The starting design is a nanobody modelled against a DUF4279 domain-containing protein from Burkholderiaceae, where it sits across a set of strands and their adjoining loops. All structures and binding effects here are computed predictions, not experimental measurements.

Target sequence: MGRLRKTMASIRIIGDDLHPDEITSLLRCTPTESQSKGDELVGKRDGRSRIAAFGRWSLKAPAQEPGNLDAQVAWLLTATTSDLDAWQSIAARYKVDLFCGLFMDQWNDGESISAASLLALGSRHIQLDLDIYGAAIGEPEGSSTISNVRL

Starting nanobody: QVQLQESGGGLVQAGGSLRLSCAASGRTSSLYAMGWFRQAPGKEREFVAAVLWNYPVTYYADSVKGRFTISRDNAKNTVFLQMNSLKPEDTAVYYCAGSSSRNDDDFFYNPDYWGKGTQVTVSS

In silico complex, binder last:
């Protein structure tokens, strides 16, 4: 069982009427990206304009190659307030998650999250949201796996 | 692949109500978000409402907030749009849409799946 090739992790706080400046003040942290509903969003590279459909505040940890979610959790929680009442007030109104991109290298890979990280996330009402990307290999698994059927 | 089938469109008087349904079939376990867009004649398709699978989170366009309610039945892979206090400007083809991406932007700007649409006409 191998380690993940890469992990990406972001705290996302999302709500229809979320105001990013309020979140920044409560968490005492400037986000990586933010928007208010109704903002005109212009693509950095293509110049296309669109209207933001919802409010978002997000903070992205440095990517880890090979994967290391515990390091990313530590980075994110050090960068934001440890005031659990602030986190509770946000989670009562908005969706709060740790959005994790998990990039596999082979047909079975794994990652550990420590008990300390799970407790720290849980104490802040941060839900794990796992986005898992399989390895880009053409595995020639037969259409019949009769040898795997136990009689 | 996911197939989306709308129902419940029709003609209604201004101030009236209508309820749309959208049933998802196929590889529905991949769905993260479902919702509704609409397109009036001569206008671009616009977002109306959305709900996320497995989260108690809903989104509405400002033009429908307070009048429209989106809900879901996870067991039936179905979303509903209750449209109250309808106005002539709500007249449009209403499209069910779905996304398998967990990037919240993807549903609003580039959904993966579309229904064929159902006509809603609000007469004065």
């Amino acid at each position: 069982m191998g380690r993940l090739r890469k992990t990406m992790a972001s705290i996302r706080i999302i709500g229809d009427d979320l105001h990013p400046d309020e979140i920044t003040s409560l968490l005492r942290c400037t986000p990586t990206e933010s928007q208010s509903k109704g903002d005109e969003l212009v693509g950095k590279r293509d110049g296309r304009s669109r209207i933001a459909a919802f409010g978002r505040w997000s903070l992205k940890a440095p990517a880890q190659e090979p994967g290391n979610l515990d390091a990313q959790v530590a980075w994110l929680l050090t960068a934001t307030t440890s005031d659990l009442d602030a986190w509770q007030s946000i989670a009562a109104r908005y969706k709060v998650d740790l959005f994790c991109g998990l990039f596999m290298d082979q047909w079975n890979d794994g990652e550990s999250i420590s008990a300390a990280s799970l407790l720290a996330l849980g104490s802040r009402h941060i839900q794990l949201d796992l986005d898992i990307y399989g390895a880009a290999i053409g595995e020639p698994e037969g259409s019949s796996t009769i040898s795997n059927v136990r009689l | 692949q996911v197939q989306l089938q709308e129902s419940g469109g029709g003609l209604v008087q201004a101030g009236g109500s209508l309820r749309l349904s959208c049933a998802a079939s196929g590889r529905t376990s991949s769905l993260y978000a479902m919702g509704w867009f609409r397109q009036a004649p001569g206008k671009e398709r616009e977002f109306v409402a959305a709900v996320l699978w497995n989260y108690p989170v809903t989104y509405y366009a400002d033009s429908v907030k307070g009048r429209f309610t989106i809900s879901r039945d996870n067991a039936k892979n179905t979303v509903f749009l209750q449209m109250n206090s309808l106005k002539p400007e709500d007249t449009a083809v209403y499209y069910c849409a779905g996304s398998s991406s967990r990037n919240d932007d993807d549903f609003f700007y580039n959904p993966d799946y579309w229904g064929k649409g159902t006509q809603v006409t609000v007469s004065s």

Numbering runs sequentially along each chain and follows no antibody scheme. In the binder's CDR3, R102, D104 and D105 form salt bridges with target D129, R12/K95 and R56, respectively, while F108 and Y109 lie along the target stretch from R50 to F54. Y32 of CDR1 and L52, Y55 and V57 of CDR2 gather around target K95, and binder Y59 rests on target I14 and F54. Framework residues D62 and K65 pair with target K37 and D16. Each mutant is built on, and compared with, the incumbent, the best design so far.

What does D105E, in CDR3, do to the starting design? Predicted binding is stronger, and this mutant becomes the incumbent. The glutamate keeps the aspartate's salt bridge to target R56 and also packs against target F54, probably thanks to its extra methylene. Nearby, binder N103 gains contact with target F99 while D104 loses its bridge to target R12, so the result may reflect a shift of the whole loop.

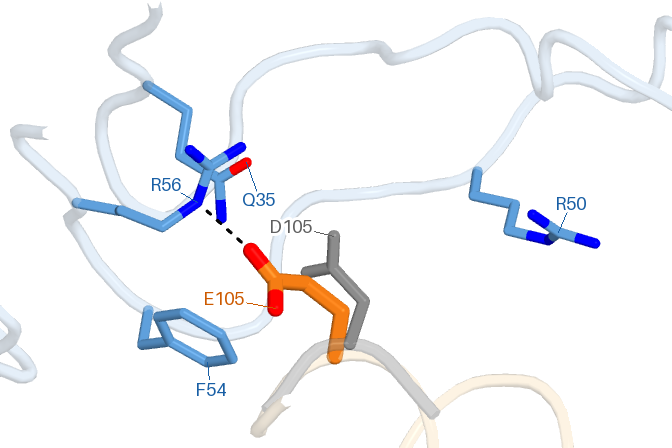
D105E is shown with target Q35, R50, F54 and R56, with the old side chain in gray, the new one in orange and target residues in blue. Dashes in these pictures mark polar contacts in a single prediction; the description keeps to bonds found in a majority of the models.

How does the neighboring substitution D104H fare? It makes predicted binding much weaker. The aspartate lies against target I14 and F54 and pairs with target K95, whereas the histidine mutant cannot be placed reliably on the target. A bulkier ring with no negative charge is plausibly a poor fit beside that lysine.

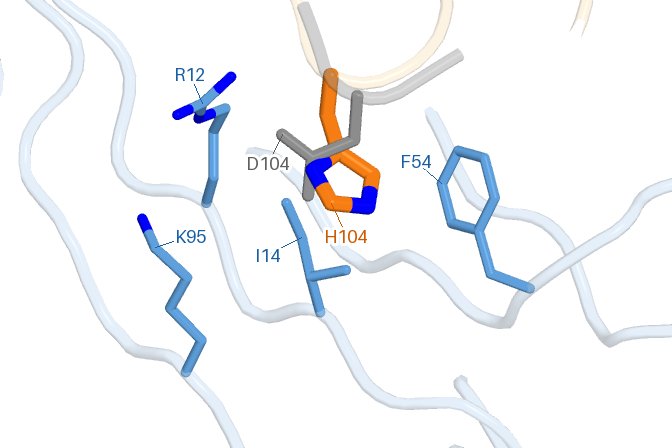
D104H is shown with target R12, I14, F54 and K95.

What happens with an aromatic side chain at binder position 105, E105Y? Predicted binding weakens, so the glutamate stays. The tyrosine touches target Q35, F54 and R56 and hydrogen-bonds to Q35 and R56, but it cannot form the glutamate's salt bridge. Although binder D104 now pairs with target R56, the new contacts apparently do not make up for losing the acid at 105.

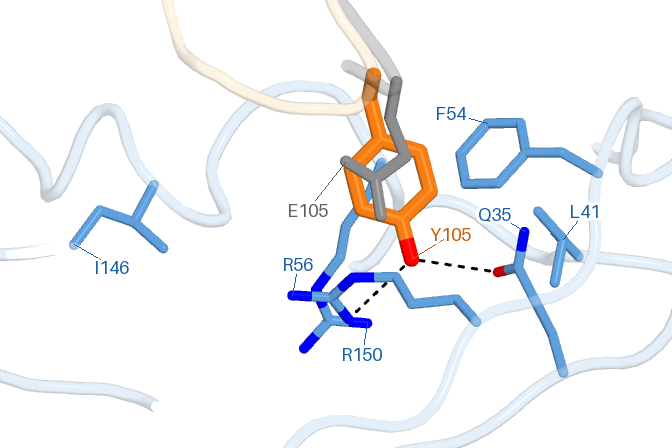
E105Y is shown with target Q35, L41, F54 and R56.

What comes of Y32K/N54Y, which changes both CDR1 and CDR2? Binding is predicted to be far weaker. In the incumbent, Y32 hydrogen-bonds to target K95 and N54 only grazes target Q127; the mutant has no dependable binding pose. A lysine placed near target K95 could be repelled, but the added bulk at binder position 54 could also contribute.

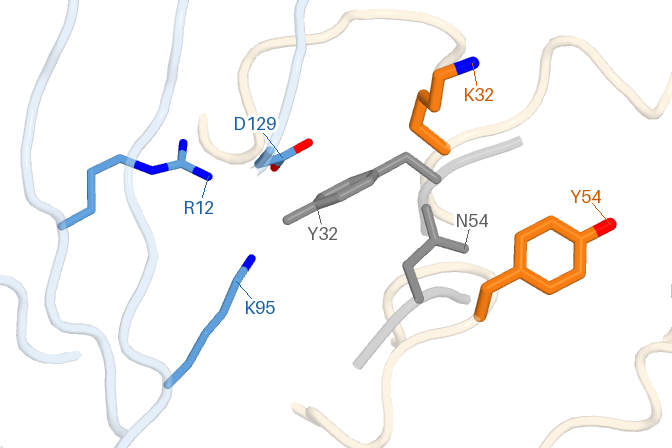
Y32K/N54Y is shown with target R12, K95 and D129.

How does Y32N/Y109D, replacing tyrosines in CDR1 and CDR3, compare? This mutant has much weaker predicted binding, and its placement is uncertain. Besides Y32's bond to target K95, the incumbent has Y109 lying against target R50 and bonding to the backbone of target I51. The shorter replacements may not span these distances, though their effects cannot be separated.

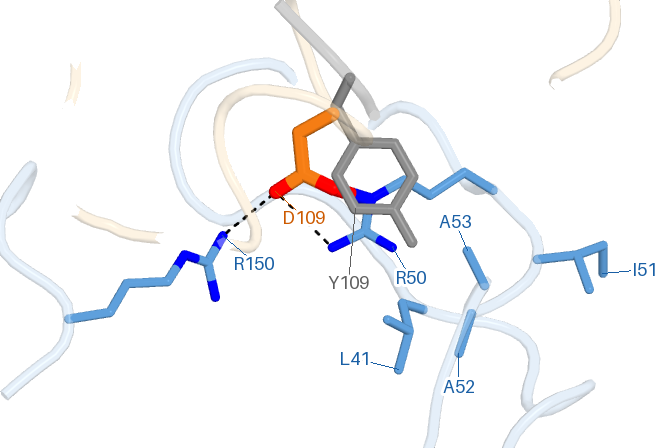
Y109D is shown with target L41, R50, I51, A52 and A53.

And Y32R/Y109N, at the same positions? Predicted binding is again far weaker, with no trustworthy pose. Arginine has length but brings positive charge toward target K95, and asparagine lacks the broad ring that rests on target R50. Either substitution could be responsible, and both tyrosines remain in the incumbent.

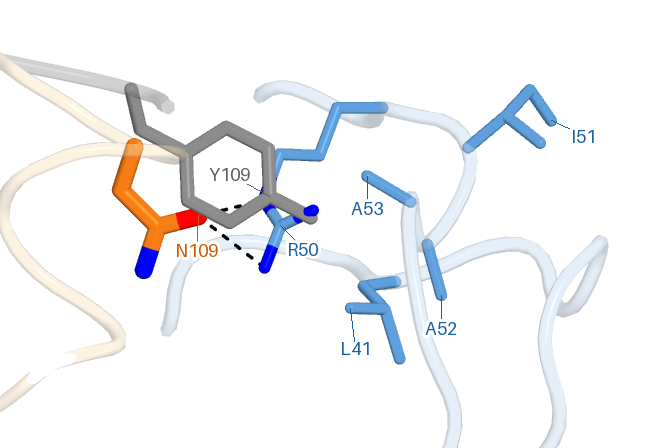
Y109N is shown with target L41, R50, I51, A52 and A53.

What about L52F in CDR2 together with E105Q? The pair is predicted to bind much more weakly, and the model settles on no convincing complex. Phenylalanine may crowd the spot where leucine meets target K95, while glutamine keeps glutamate's shape without the charge that pairs with target R56. That charge loss echoes E105Y, but it is not isolated here.

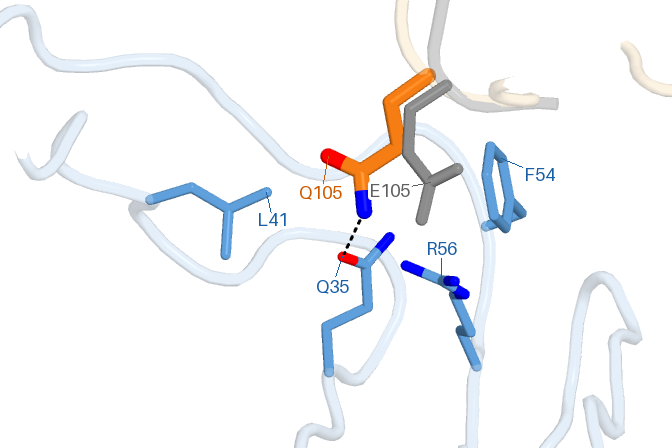
E105Q is shown with target Q35, L41, F54 and R56.

What is the effect of removing a hydroxyl from CDR2 with Y59F? Predicted binding becomes much stronger, and the new incumbent carries Y59F along with D105E. The ring still rests on target I14 and F54 and now also meets target G15 and D16. Without a polar group to accommodate, it can probably settle closer against this largely nonpolar patch. The binder's Y60 backbone gains a hydrogen bond to target D16, Y32 replaces Y55 as a partner of target D129, and D104 switches its salt bridge from target K95 to R56.

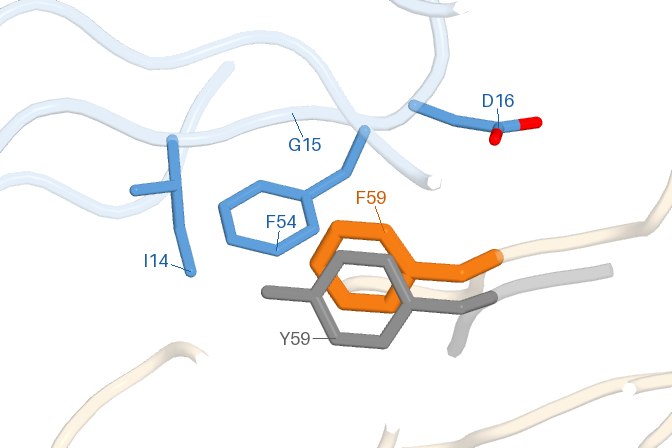
Y59F is shown with target I14, G15, D16 and F54.

How does V57M, also in CDR2, perform? The prediction is weaker binding, and valine is kept. Methionine preserves the contact with target K95 and extends to target Y94, so the contacts alone do not explain the decline. A flexible chain may cost more to hold in place than a compact, branched one.

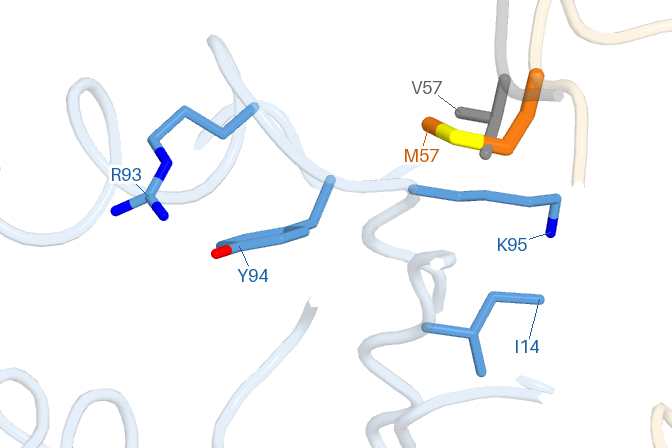
V57M is shown with target I14, R93, Y94 and K95.

What follows from exchanging one basic residue for another in CDR3, R102K? Predicted binding is weaker. Lysine retains the packing on target F99 and the backbone hydrogen bond to target R12, but the salt bridge to target D129 disappears, as does binder Y32's bond to that aspartate. Arginine's longer reach and broad guanidinium group seem to matter beyond its charge.

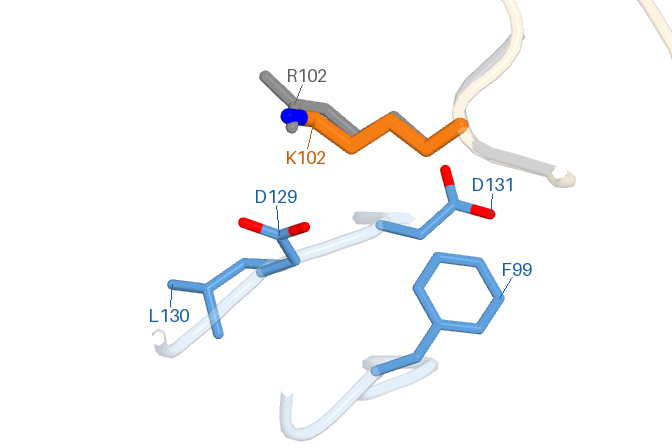
R102K is shown with target F99, D129, L130 and D131.

How does D104Y compare with the incumbent? Its predicted binding is far weaker. Tyrosine packs against target R12, I14 and K95 and hydrogen-bonds to K95, but the aspartate's bridge to target R56 and contact with target F54 are gone. Binder Y32 also loses its bonds to target K95 and D129. Together with D104H, this suggests that a small acid suits this basic site better than a ring does.

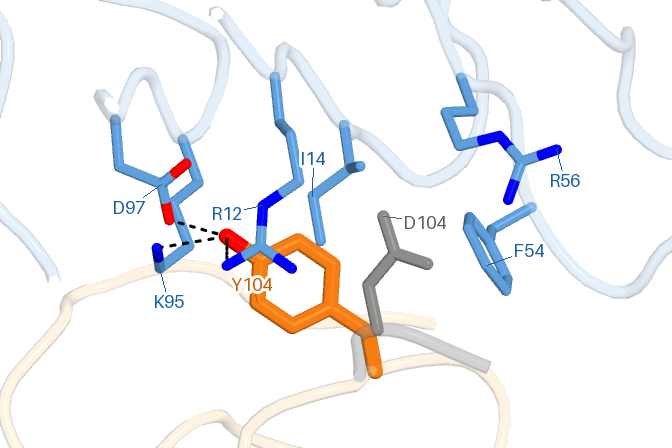
D104Y is shown with target R12, I14, F54, R56, K95 and D97.

What does a positive charge in CDR2, from T58R, bring? Predicted binding is essentially unchanged, and the incumbent stands. Threonine and arginine alike only brush target D16, and no salt bridge forms. An opposite charge in the vicinity apparently offers little unless the side chains actually engage.

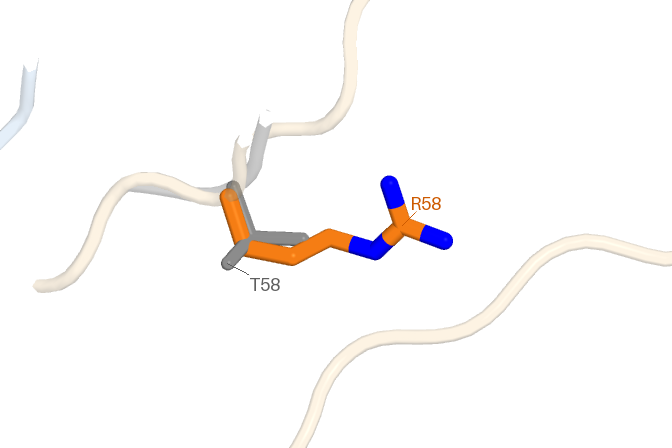
The T58R substitution is shown in close-up.

What results from N54H/E105D, which alters CDR2 and restores the original residue at 105? Predicted binding is stronger, and both substitutions pass into the new incumbent. Histidine, like asparagine, has only marginal contact with target Q127, but adjacent binder Y55 gains packing on target D97 and a hydrogen bond to target D129. The aspartate keeps the bridge to target R56 while giving up the glutamate's contacts with target R50 and F54. Neither substitution can be credited alone, but the earlier advantage of glutamate may depend on its surroundings.

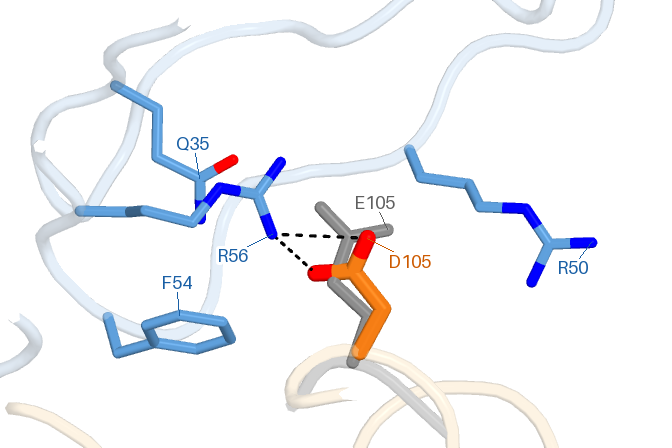
E105D is shown with target Q35, R50, F54 and R56.

What happens when F108L puts an aliphatic side chain in CDR3? Binding comes out much weaker in the prediction. Phenylalanine covers target A53 and F54, whereas leucine reaches only F54. Binder F47 picks up contact with target A53, but Y55 loses target D97 and R102 loses target D131. The flat ring may help seat the nanobody as a whole.

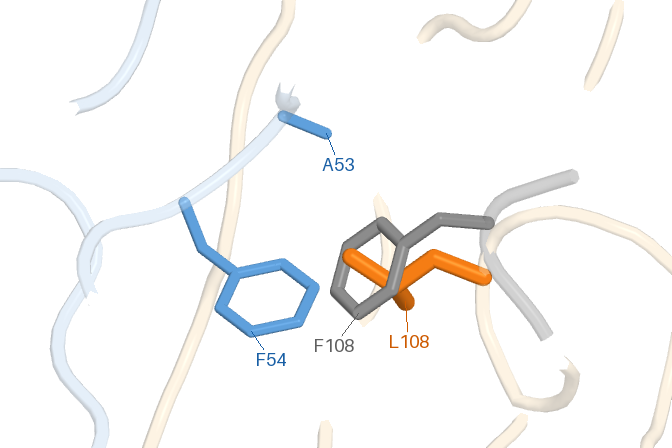
F108L is shown with target A53 and F54.

And what of S101G, in the same loop? It weakens predicted binding, so serine stays. Neither residue makes a lasting contact with the target, yet binder Y55 no longer packs on target D97, nor R102 on target D131. The effect is presumably indirect, with glycine loosening the backbone next to R102.

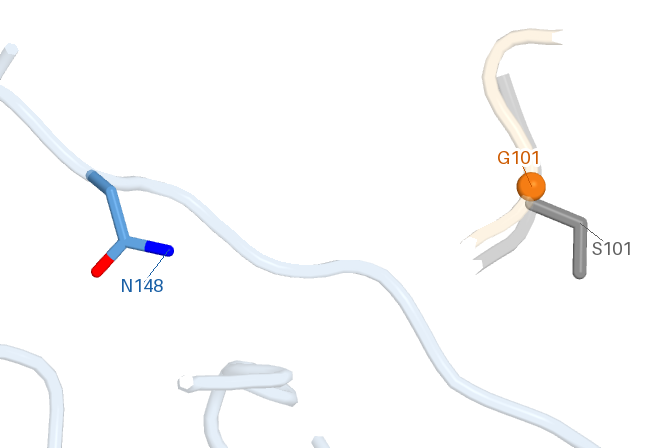
S101G is shown with target N148.

How does Y32E/F108V, spanning CDR1 and CDR3, turn out? Predicted binding is weaker, and the incumbent is retained. Y32 hydrogen-bonds to target R12, K95 and D129, while glutamate finds no stable partner, and binder Y55 loses its bonds to target D97 and D129. Valine still touches both target A53 and F54, which may help explain why the decline is milder than with F108L. The share of each substitution remains unknown.

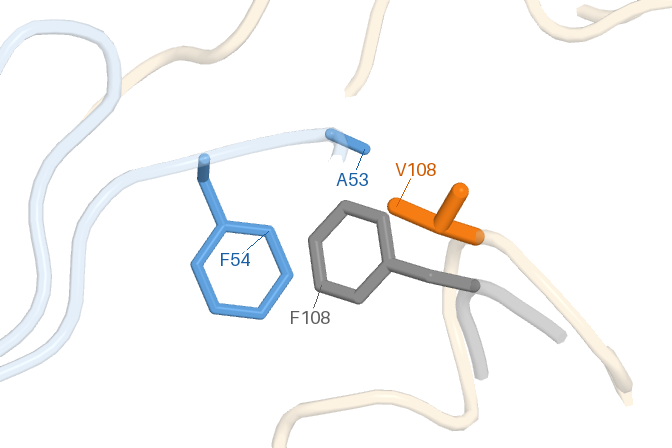
F108V is shown with target A53 and F54.

The best design overall is this incumbent, which differs from the start by N54H/Y59F, position 105 having returned to aspartate. Its interface is modelled with confidence, and its predicted binding is much stronger than the starting design's.

Final nanobody: QVQLQESGGGLVQAGGSLRLSCAASGRTSSLYAMGWFRQAPGKEREFVAAVLWHYPVTFYADSVKGRFTISRDNAKNTVFLQMNSLKPEDTAVYYCAGSSSRNDDDFFYNPDYWGKGTQVTVSS

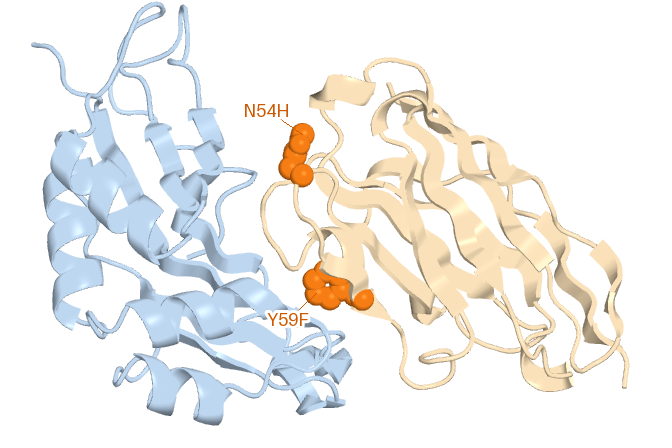
The whole final complex is shown with the target in pale blue, the binder in pale orange and the side chains that differ from the start as orange spheres.

For this target, the predictions favor phenylalanines at binder positions 59 and 108, the former against target I14 through D16 and F54, the latter over target A53 and F54. They favor a small acid at 104 among the target's R12, K95 and R56, either aspartate or glutamate at 105 facing target R56, and arginine at 102 to reach target D129. Binder tyrosines 32, 55 and 109 supply hydrogen bonds and are worth keeping, although 32 and 109 are only changed in combinations and 55 is never varied. L52 and V57 pack around target K95, and histidine at binder position 54 is supported only alongside E105D.

The predictions argue against rings at binder position 104, losing the charge at 105, a hydroxyl on the ring at 59, lysine at 102, leucine at 108, methionine at 57 and glycine at 101. Extra contacts alone are not enough: what this surface appears to want is closely fitted aromatic rings and charges that reach their partners.